The target was an acyl carrier protein from Curvibacter, or possibly one domain of it. Its site combined a largely hydrophobic helical face with neighboring loops rich in charged residues. The binder was a nanobody, numbered sequentially along its chain. All structures and effects on binding were computational judgments drawn from predicted complexes, and none was measured.

Target sequence: MNIEHQVQQILIDKFHVDRALIQPGATLQDLGLDSLSLMEFVFALEDAFTVRIPEERVESARERLTLEELCSIIREHVGQHSAA

Starting nanobody: QVQLVESGGGSVQAGGSLRLSCAASGSISSLDVVGWFRQAPGKEREGVAALDIADGSTYYANSVKGRFTVSLDNAKNTVYLQMNSLKPEDTALYYCAALREYRGSSGSGGLKLYWGQGTQVTVSA

Co-folded model of the target and the binder:
Amino acid sequence: MNIEHQVQQILIDKFHVDRALIQPGATLQDLGLDSLSLMEFVFALEDAFTVRIPEERVESARERLTLEELCSIIREHVGQHSAA
Amino acid sequence: QVQLVESGGGSVQAGGSLRLSCAASGSISSLDVVGWFRQAPGKEREGVAALDIADGSTYYANSVKGRFTVSLDNAKNTVYLQMNSLKPEDTALYYCAALREYRGSSGSGGLKLYWGQGTQVTVSA
């Protein structure tokens, strides 16, 4: 399963993001998602991968996640679920 | 850890109004987005309204624009959804939702979507 490809398809199919904007270093804000669409996108990811992204640490850092970082988070949790 | 508890649901006739409340156990100011989703019988859960914590901007689904208003009372740690001109199509279980985007101390990132248990809104013709 290619998580990066699945995330890209969700962005294109459900959120109509221009494929040219979908780069590993793009933040979720760079994709043009407003706050409502962002919540819908996270919900769609949890549904598609059958995971709940856990709250591992509560830090004050407010820097936006990139798509590459998001895919890494999903891969880490999907892999743990599959290995169980 | 943030816990969300909705209230204010109920039954009204079409054209009526309801105000939903969502009380948070943690500080709402530490979240990035707060808002509301809903799920009608036999339908997928859908986004209704959102409020960006940093700048206060609000966003709405097209089906509720001009009728619903999301707002925040930081002092009460509470998110509201004012629903006016209600239609039978608005009948659903309404969920408070919150999003936190964070990074760990070791550089690992996180993205957490919090949910309440839901409050029922029923709009009769």
């Amino acid at each position: 399963m290619n998580i990066e490809h699945q995330v890209q398809q969700i962005l294109i199919d459900k959120f109509h993001v221009d494929r040219a904007l979908i780069q590993p270093g793009a933040t979720l804000q760079d994709l043009g998602l407003d706050s409502l669409s962002l919540m819908e996108f996270v919900f769609a990811l949890e549904d598609a991968f059958t995971v709940r992204i856990p709250e591992e640490r509560v830090e004050s850092a407010r820097e936006r996640l990139t798509l590459e970082e998001l895919c890494s988070i999903i891969r880490e949790h999907v892999g743990q679920h599959s290995a169980a | 850890q943030v816990q969300l508890v909705e209230s204010g649901g109920g039954s009204v006739q079409a054209g009526g109004s309801l105000r939903l409340s969502c009380a948070a156990s943690g500080s709402i100011s530490s979240l990035d987005v707060v808002g509301w989703f809903r799920q009608a019988p036999g339908k997928e859960r859908e986004g209704v309204a959102a409020l960006d914590i940093a700048d206060g901007s609000t966003y709405y689904a097209n089906s509720v624009k001009g009728r619903f208003t999301v707002s925040l009372d930081n002092a009460k740690n509470t998110v509201y959804l004012q629903m006016n001109s209600l239609k039978p199509e608005d009948t659903a279980l309404y969920y408070c939702a919150a999003l936190r985007e964070y990074r760990g101390s070791s550089g690992s990132g996180g993205l957490k979507l919090y949910w309440g248990q839901g409050t029922q809104v029923t709009v009769s013709a």

Each round altered the best design so far, termed the reference, and was compared with it.

In round 1, p.Glu101Thr/p.Tyr102Asp in CDR3 was predicted to be neutral. Binder Glu101 had formed a salt bridge with target Arg64 and hydrogen-bonded to the Leu65 backbone, while binder Tyr102 had bonded to the target backbone at Pro54 and Glu56. Neither replacement kept a stable contact, leaving the tolerance unexplained.

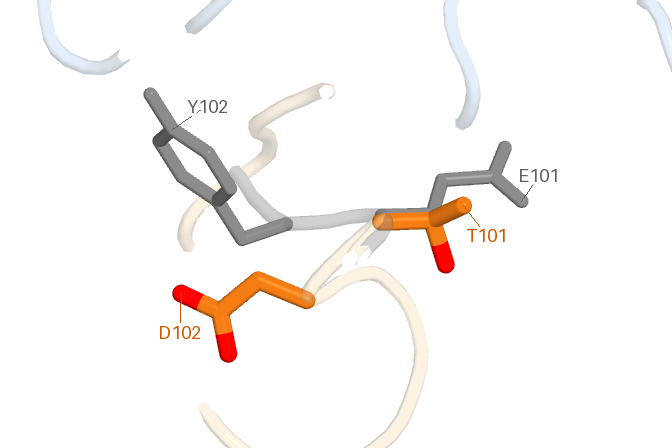
Overlay for p.Glu101Thr/p.Tyr102Asp, with old side chains gray and new ones orange; target residues, blue in close-ups, lie too far away to be drawn. The close-ups each come from a single predicted structure, whose polar contacts are dashed; the text counts only contacts that most of the models share.

Round 2 introduced p.Arg100Thr in CDR3, which scored level with the reference. A salt bridge to target Glu55 gave way to a glancing contact with Val58, suggesting that this ion pair was dispensable.

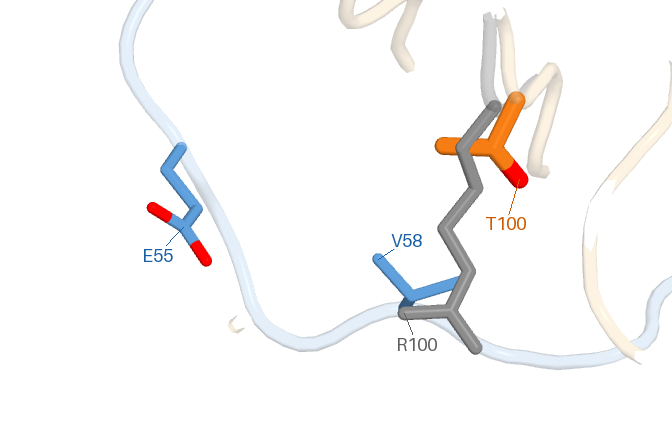
The p.Arg100Thr substitution with target Glu55 and Val58.

The CDR3 pair p.Leu99Pro/p.Gly109Val, in round 3, was computed to be strongly unfavorable. Binder Leu99 had rested on target Leu38, Met39 and Val42, and Gly109 had grazed Leu65 and Ile73, but the variant could not be placed reliably. Proline may have distorted the loop, although neither substitution was tested alone.

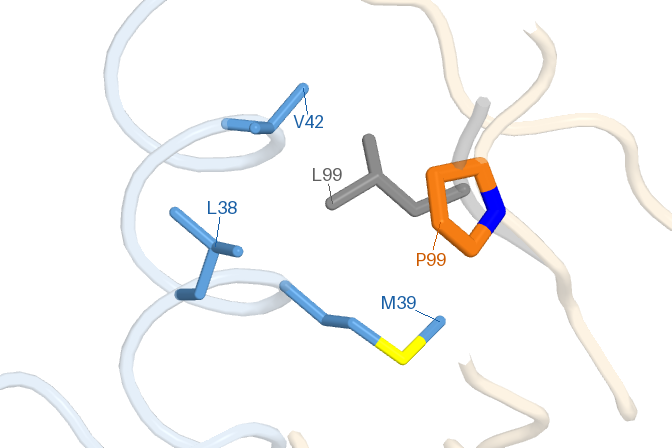
The p.Leu99Pro substitution with target Leu38, Met39 and Val42.

In round 4, p.Arg103Lys/p.Tyr114His in CDR3 made no appreciable difference to the prediction. Lysine preserved the arginine's salt bridges to target Glu63 and Glu69, though not its bond to the Arg64 backbone. Histidine lost the tyrosine's hydrogen bond to target Glu55.

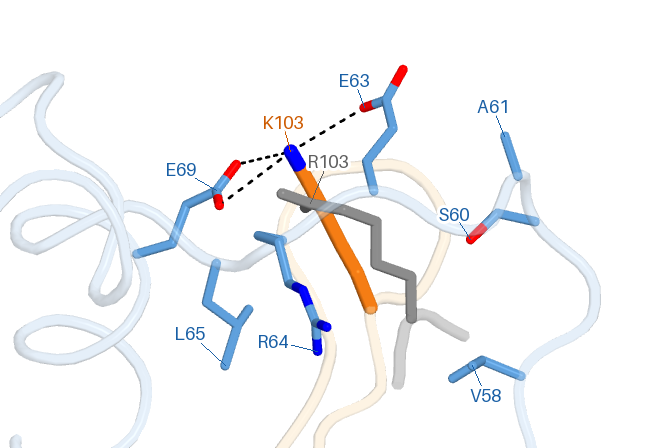
The p.Arg103Lys substitution with target Glu63, Arg64, Leu65 and Glu69.

Round 5 tested p.Leu111Arg in CDR3, which scored below the reference. Leucine had packed against target Leu28 and Leu65. Arginine lay against Leu28, Leu38 and Val42 and approached Arg64, so the likely cost was a positive charge in nonpolar surroundings near a like charge.

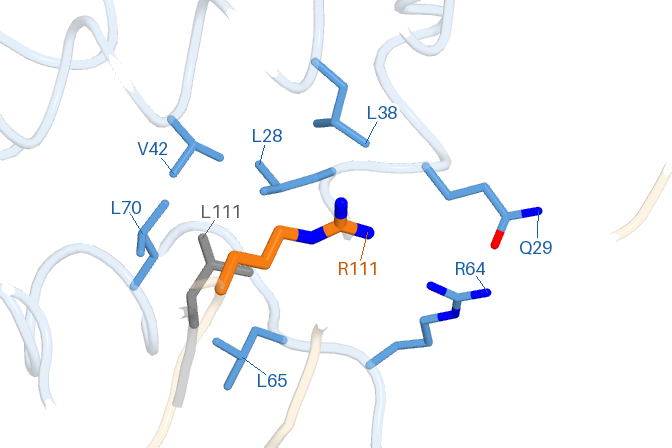
The p.Leu111Arg substitution with target Leu28, Leu38, Val42 and Arg64.

The CDR2 substitution p.Tyr59Lys, in round 6, was computed to be neutral. Tyrosine had covered target Asp34 and Ser35, whereas lysine met only Asp34, and binder Asp52 lost its hydrogen bond to Ser35. This polar margin appeared forgiving.

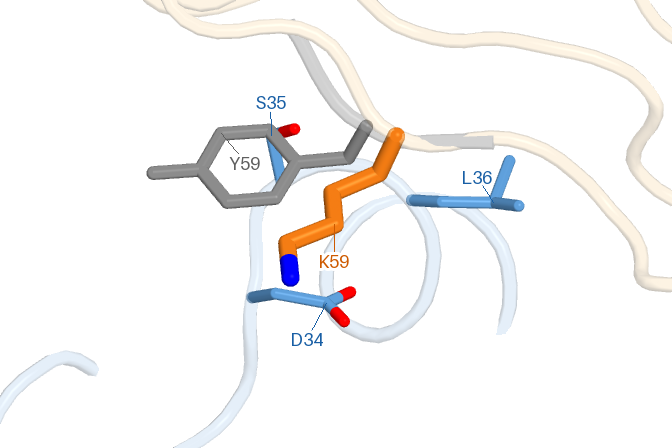
The p.Tyr59Lys substitution with target Asp34 and Ser35.

In round 7, p.Leu113Phe in CDR3 scored about the same as the reference. The ring retained the leucine's packing on target Val42 and Phe43 and reached Met39, which binder Leu99 ceased to touch. Hydrophobic coverage was apparently just redistributed.

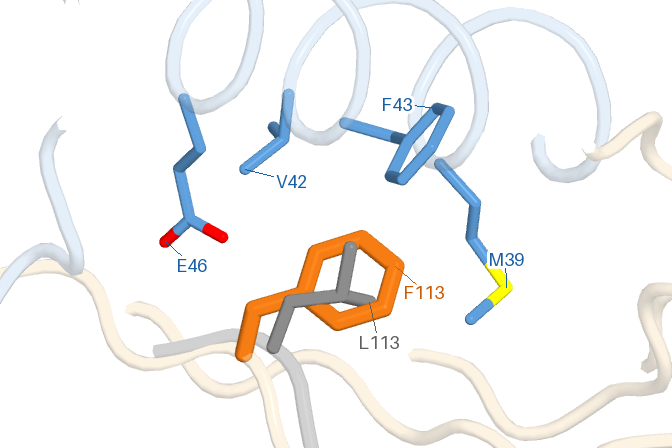
The p.Leu113Phe substitution with target Met39, Val42 and Phe43.

Round 8 combined p.Leu99Gln/p.Leu111Tyr in CDR3 and was predicted to be deleterious. Glutamine kept target Met39 but gave up Leu38 and Val42, while tyrosine added Val42 to the Leu28 and Leu65 contacts. Either polar group might have suited this greasy surface poorly.

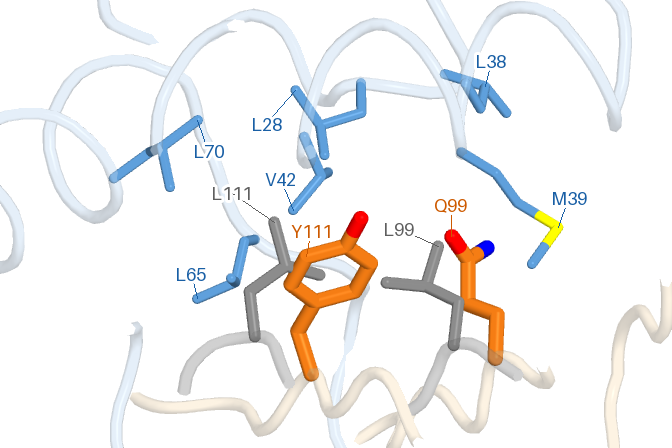
The p.Leu99Gln/p.Leu111Tyr pair with target Leu28, Leu38, Met39, Val42 and Leu65.

For p.Arg103Val/p.Gly110Arg, in CDR3 in round 9, the computed effect was negligible. Valine touched target Glu63, Leu65 and Glu69 without the former salt bridges. Arginine at binder position 110 leaned on target Glu56, where glycine had only brushed Leu65 and Ile73. The salt bridges seemed expendable, unless the new packing compensated.

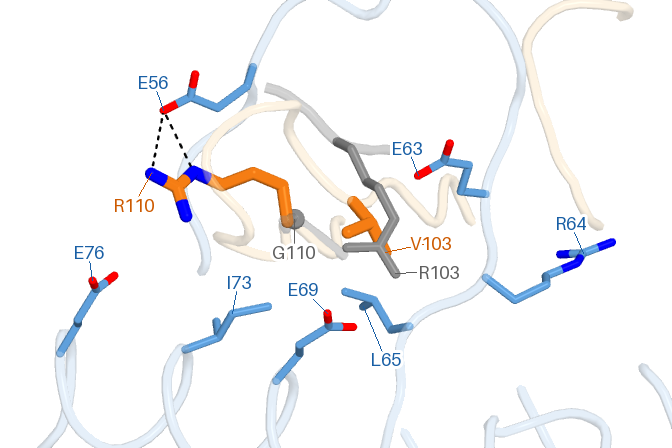
The p.Arg103Val/p.Gly110Arg pair with target Glu56, Glu63, Leu65 and Glu69.

Round 10 placed p.Ser30Ile in CDR1, with a neutral prediction. A faint contact with target Arg62 became a backbone hydrogen bond, but the hydrophobic side chain found no packing partner.

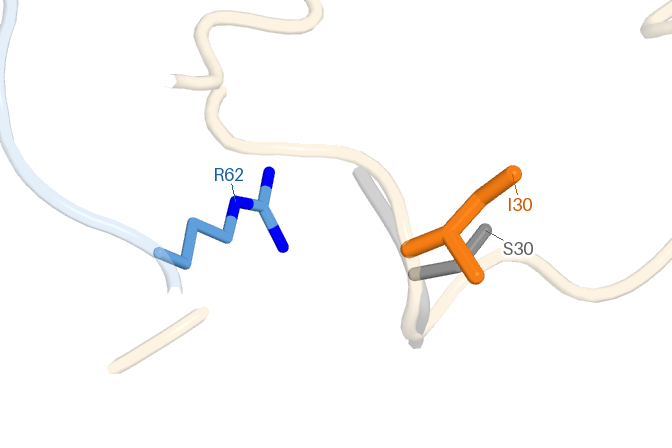
The p.Ser30Ile substitution with target Arg62.

In round 11, p.Leu113Asp in CDR3 scored far below the reference. Leucine had covered target Val42 and Phe43, and with aspartate no dependable binding arrangement emerged. Burying a carboxylate against these nonpolar residues was probably costly.

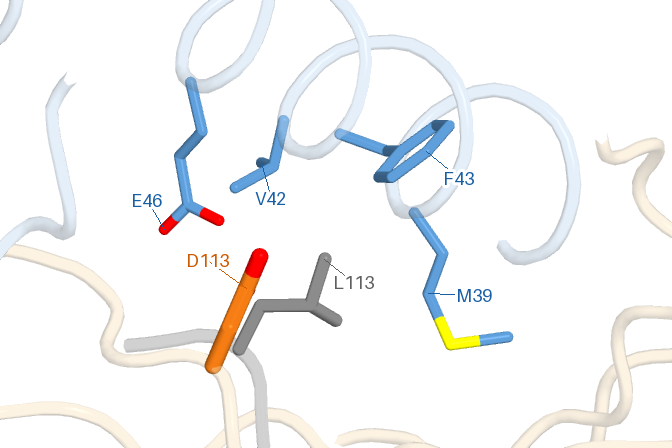
The p.Leu113Asp variant laid onto the reference pose, with target Val42, Phe43 and Glu46.

The CDR1 substitution p.Gly35Ile, in round 12, was predicted to be strongly deleterious. Glycine had lain just within reach of target Met39, and the variant's docking was uncertain. A branched side chain may have had no room there, or may have disturbed the nanobody itself.

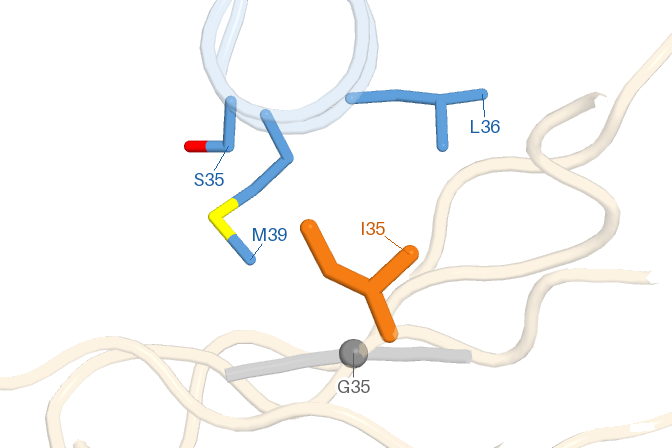
The p.Gly35Ile substitution with target Ser35, Leu36 and Met39.

Round 13 paired p.Asp52Ser/p.Leu111Phe, in CDR2 and CDR3 respectively, and scored on a par with the reference. Serine lost the aspartate's hydrogen bond to target Ser35. Phenylalanine kept target Leu28 and Leu65 and added Val42 and Leu70, consistent with room for a larger nonpolar group, although the two effects might have offset each other.

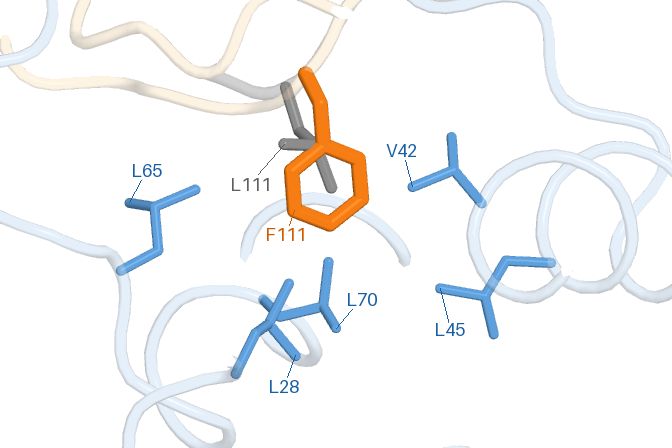
The p.Leu111Phe substitution with target Leu28, Val42, Leu65 and Leu70.

In round 14, p.Tyr102Trp in CDR3 was computed to be favorable. Tyrosine had rested on target Glu55 and bonded to the neighboring backbone. Tryptophan instead packed against Ile53, Glu56 and Val58 and hydrogen-bonded to Glu56. The indole, offering a broad face and a hydrogen-bond donor, plausibly fitted this mixed loop better. This variant became the reference.

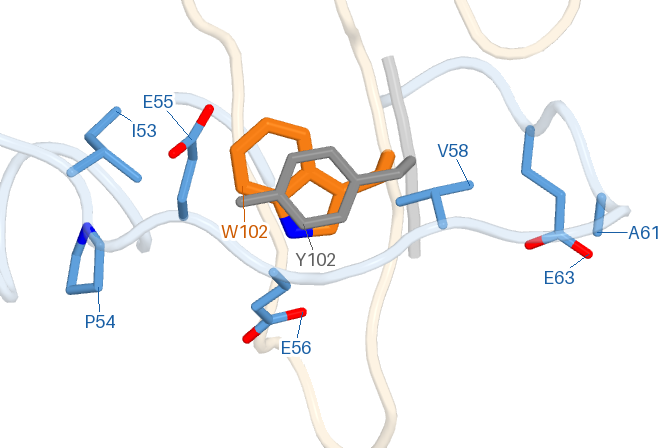
The p.Tyr102Trp substitution with target Ile53, Glu55, Glu56 and Val58.

Round 15 added p.Asp32Asn/p.Gly109Pro, in CDR1 and CDR3 respectively, and scored above the new reference. Asparagine traded salt bridges with target Arg62 and Arg64 for a hydrogen bond to the Glu63 backbone, while still lying against Arg62. Proline packed on target Leu65, Glu69 and Ile73, where glycine had made little contact, and may have stiffened the loop. Binder Arg100 also gained hydrogen bonds to target Ser60 and the Val58 backbone, while binder Glu101 exchanged its Arg64 salt bridge for a backbone bond with Glu63. The individual contributions could not be separated, and both substitutions were carried forward.

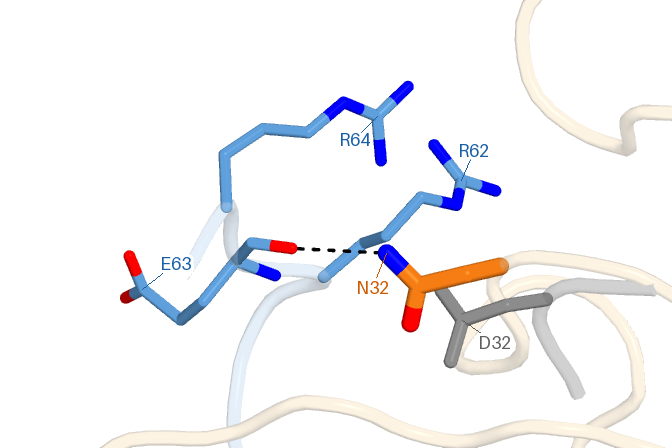
The p.Asp32Asn substitution with target Arg62, Glu63 and Arg64.

The CDR3 substitution p.Glu101Met, in round 16, was computed to be unfavorable. Methionine gained packing on target Leu28 and Leu38 but lost the glutamate's hydrogen bond to the Leu65 backbone. Binder Arg100 also lost its bond to target Ser60, and Trp102 its packing on Glu56. Because threonine had been tolerated in round 1, albeit in another context, a shift of the loop seemed likelier than a strict need for glutamate.

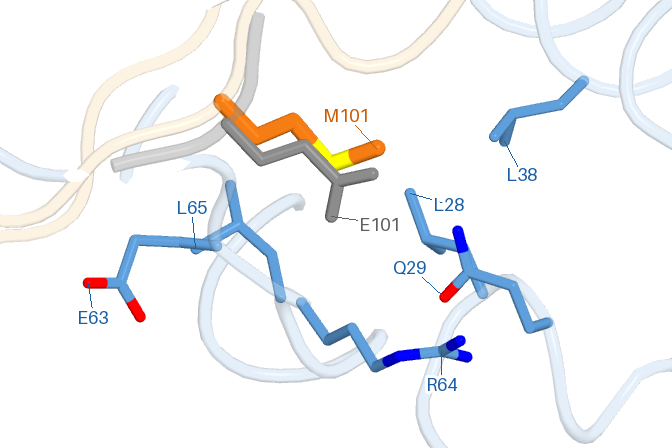
The p.Glu101Met substitution with target Leu28, Leu38, Glu63 and Leu65.

In round 17, p.Trp102Val in CDR3 scored far below the reference. Valine touched only target Val58, abandoning the tryptophan's packing and hydrogen bond with Glu56, and binder Arg100 lost its bonds to Val58 and Ser60. The remodeled loop may have come to depend on the indole, since the starting design had accepted a pair that put aspartate here.

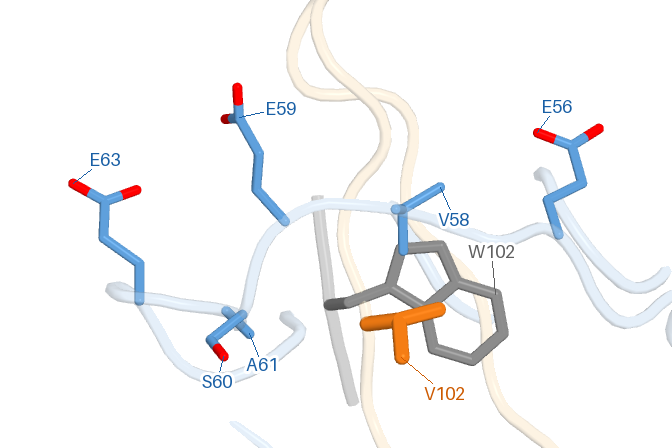
The p.Trp102Val substitution with target Glu56, Val58 and Ser60.

Round 18 applied p.Leu113Asp to the current reference and was predicted to be strongly deleterious. Leucine had spanned target Met39, Val42 and Phe43, whereas aspartate kept only Phe43 and sat near the like charge of Glu46. Lost packing and repulsion offered a likely explanation, in keeping with round 11.

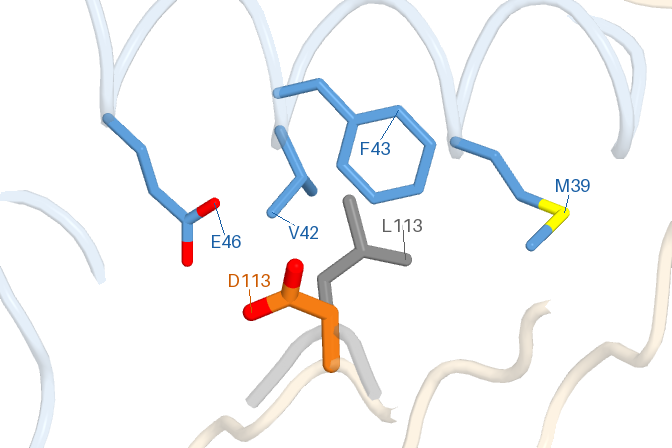
The p.Leu113Asp substitution with target Met39, Val42, Phe43 and Glu46.

In round 19, p.Val33Asn/p.Ala98Val, in CDR1 and CDR3 respectively, left the prediction essentially unchanged. Asparagine retained packing on target Ser35 and Met39 and hydrogen-bonded to Ser35, while binder Asp52 lost its own bond to that residue. Valine at position 98 just reached target Met39, where alanine had made no lasting contact.

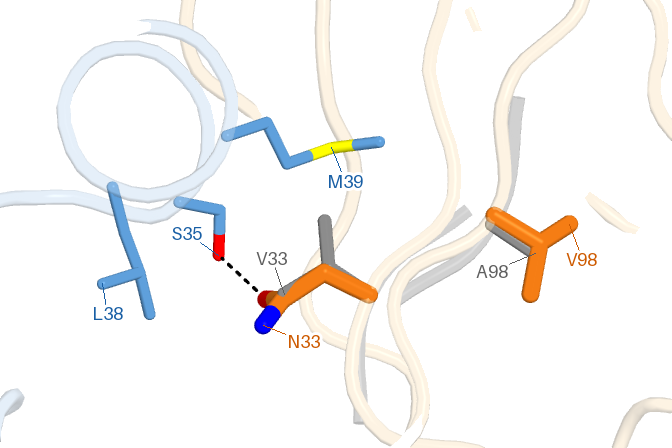
The p.Val33Asn/p.Ala98Val pair with target Ser35, Leu38 and Met39.

The best design was that of round 15, carrying p.Asp32Asn/p.Tyr102Trp/p.Gly109Pro. It scored far above the starting nanobody, and its interface was predicted with moderate confidence.

Final nanobody: QVQLVESGGGSVQAGGSLRLSCAASGSISSLNVVGWFRQAPGKEREGVAALDIADGSTYYANSVKGRFTVSLDNAKNTVYLQMNSLKPEDTALYYCAALREWRGSSGSPGLKLYWGQGTQVTVSA

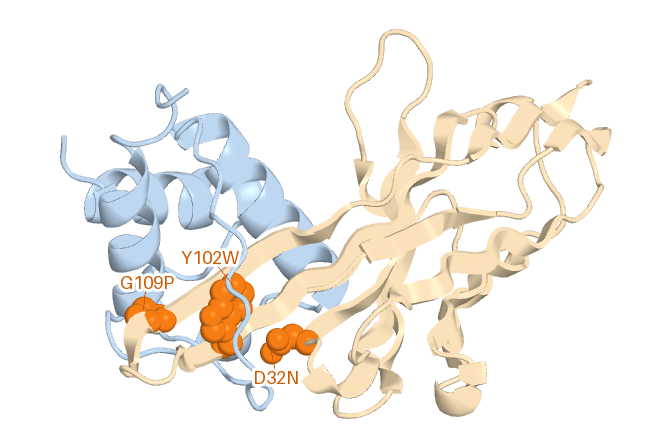
The final complex, with the target pale blue, the binder pale orange and side chains differing from the start shown as orange spheres.

Overall, the predictions favored nonpolar cover over target Leu38, Met39, Val42, Phe43 and Leu65. Binder Leu99, Leu111 and Leu113 supplied it, alongside framework Phe37 and Trp115, and phenylalanine was tolerated at 113 and, within a pair, at 111. Along the target loops, the predictions favored tryptophan at binder position 102 against Glu56, glutamate over methionine at 101, and the combination of Asn32 beside Arg62 with Pro109 on Leu65 and Ile73. The starting salt bridges and the polar contacts around target Ser35 appeared comparatively replaceable. The changes predicted to weaken binding most clearly were aspartate at binder position 113, a bulky replacement for Gly35, valine in place of Trp102 and, less severely, arginine at 111. Proline or glutamine at 99 also appeared inadvisable, although each was tested only alongside another substitution.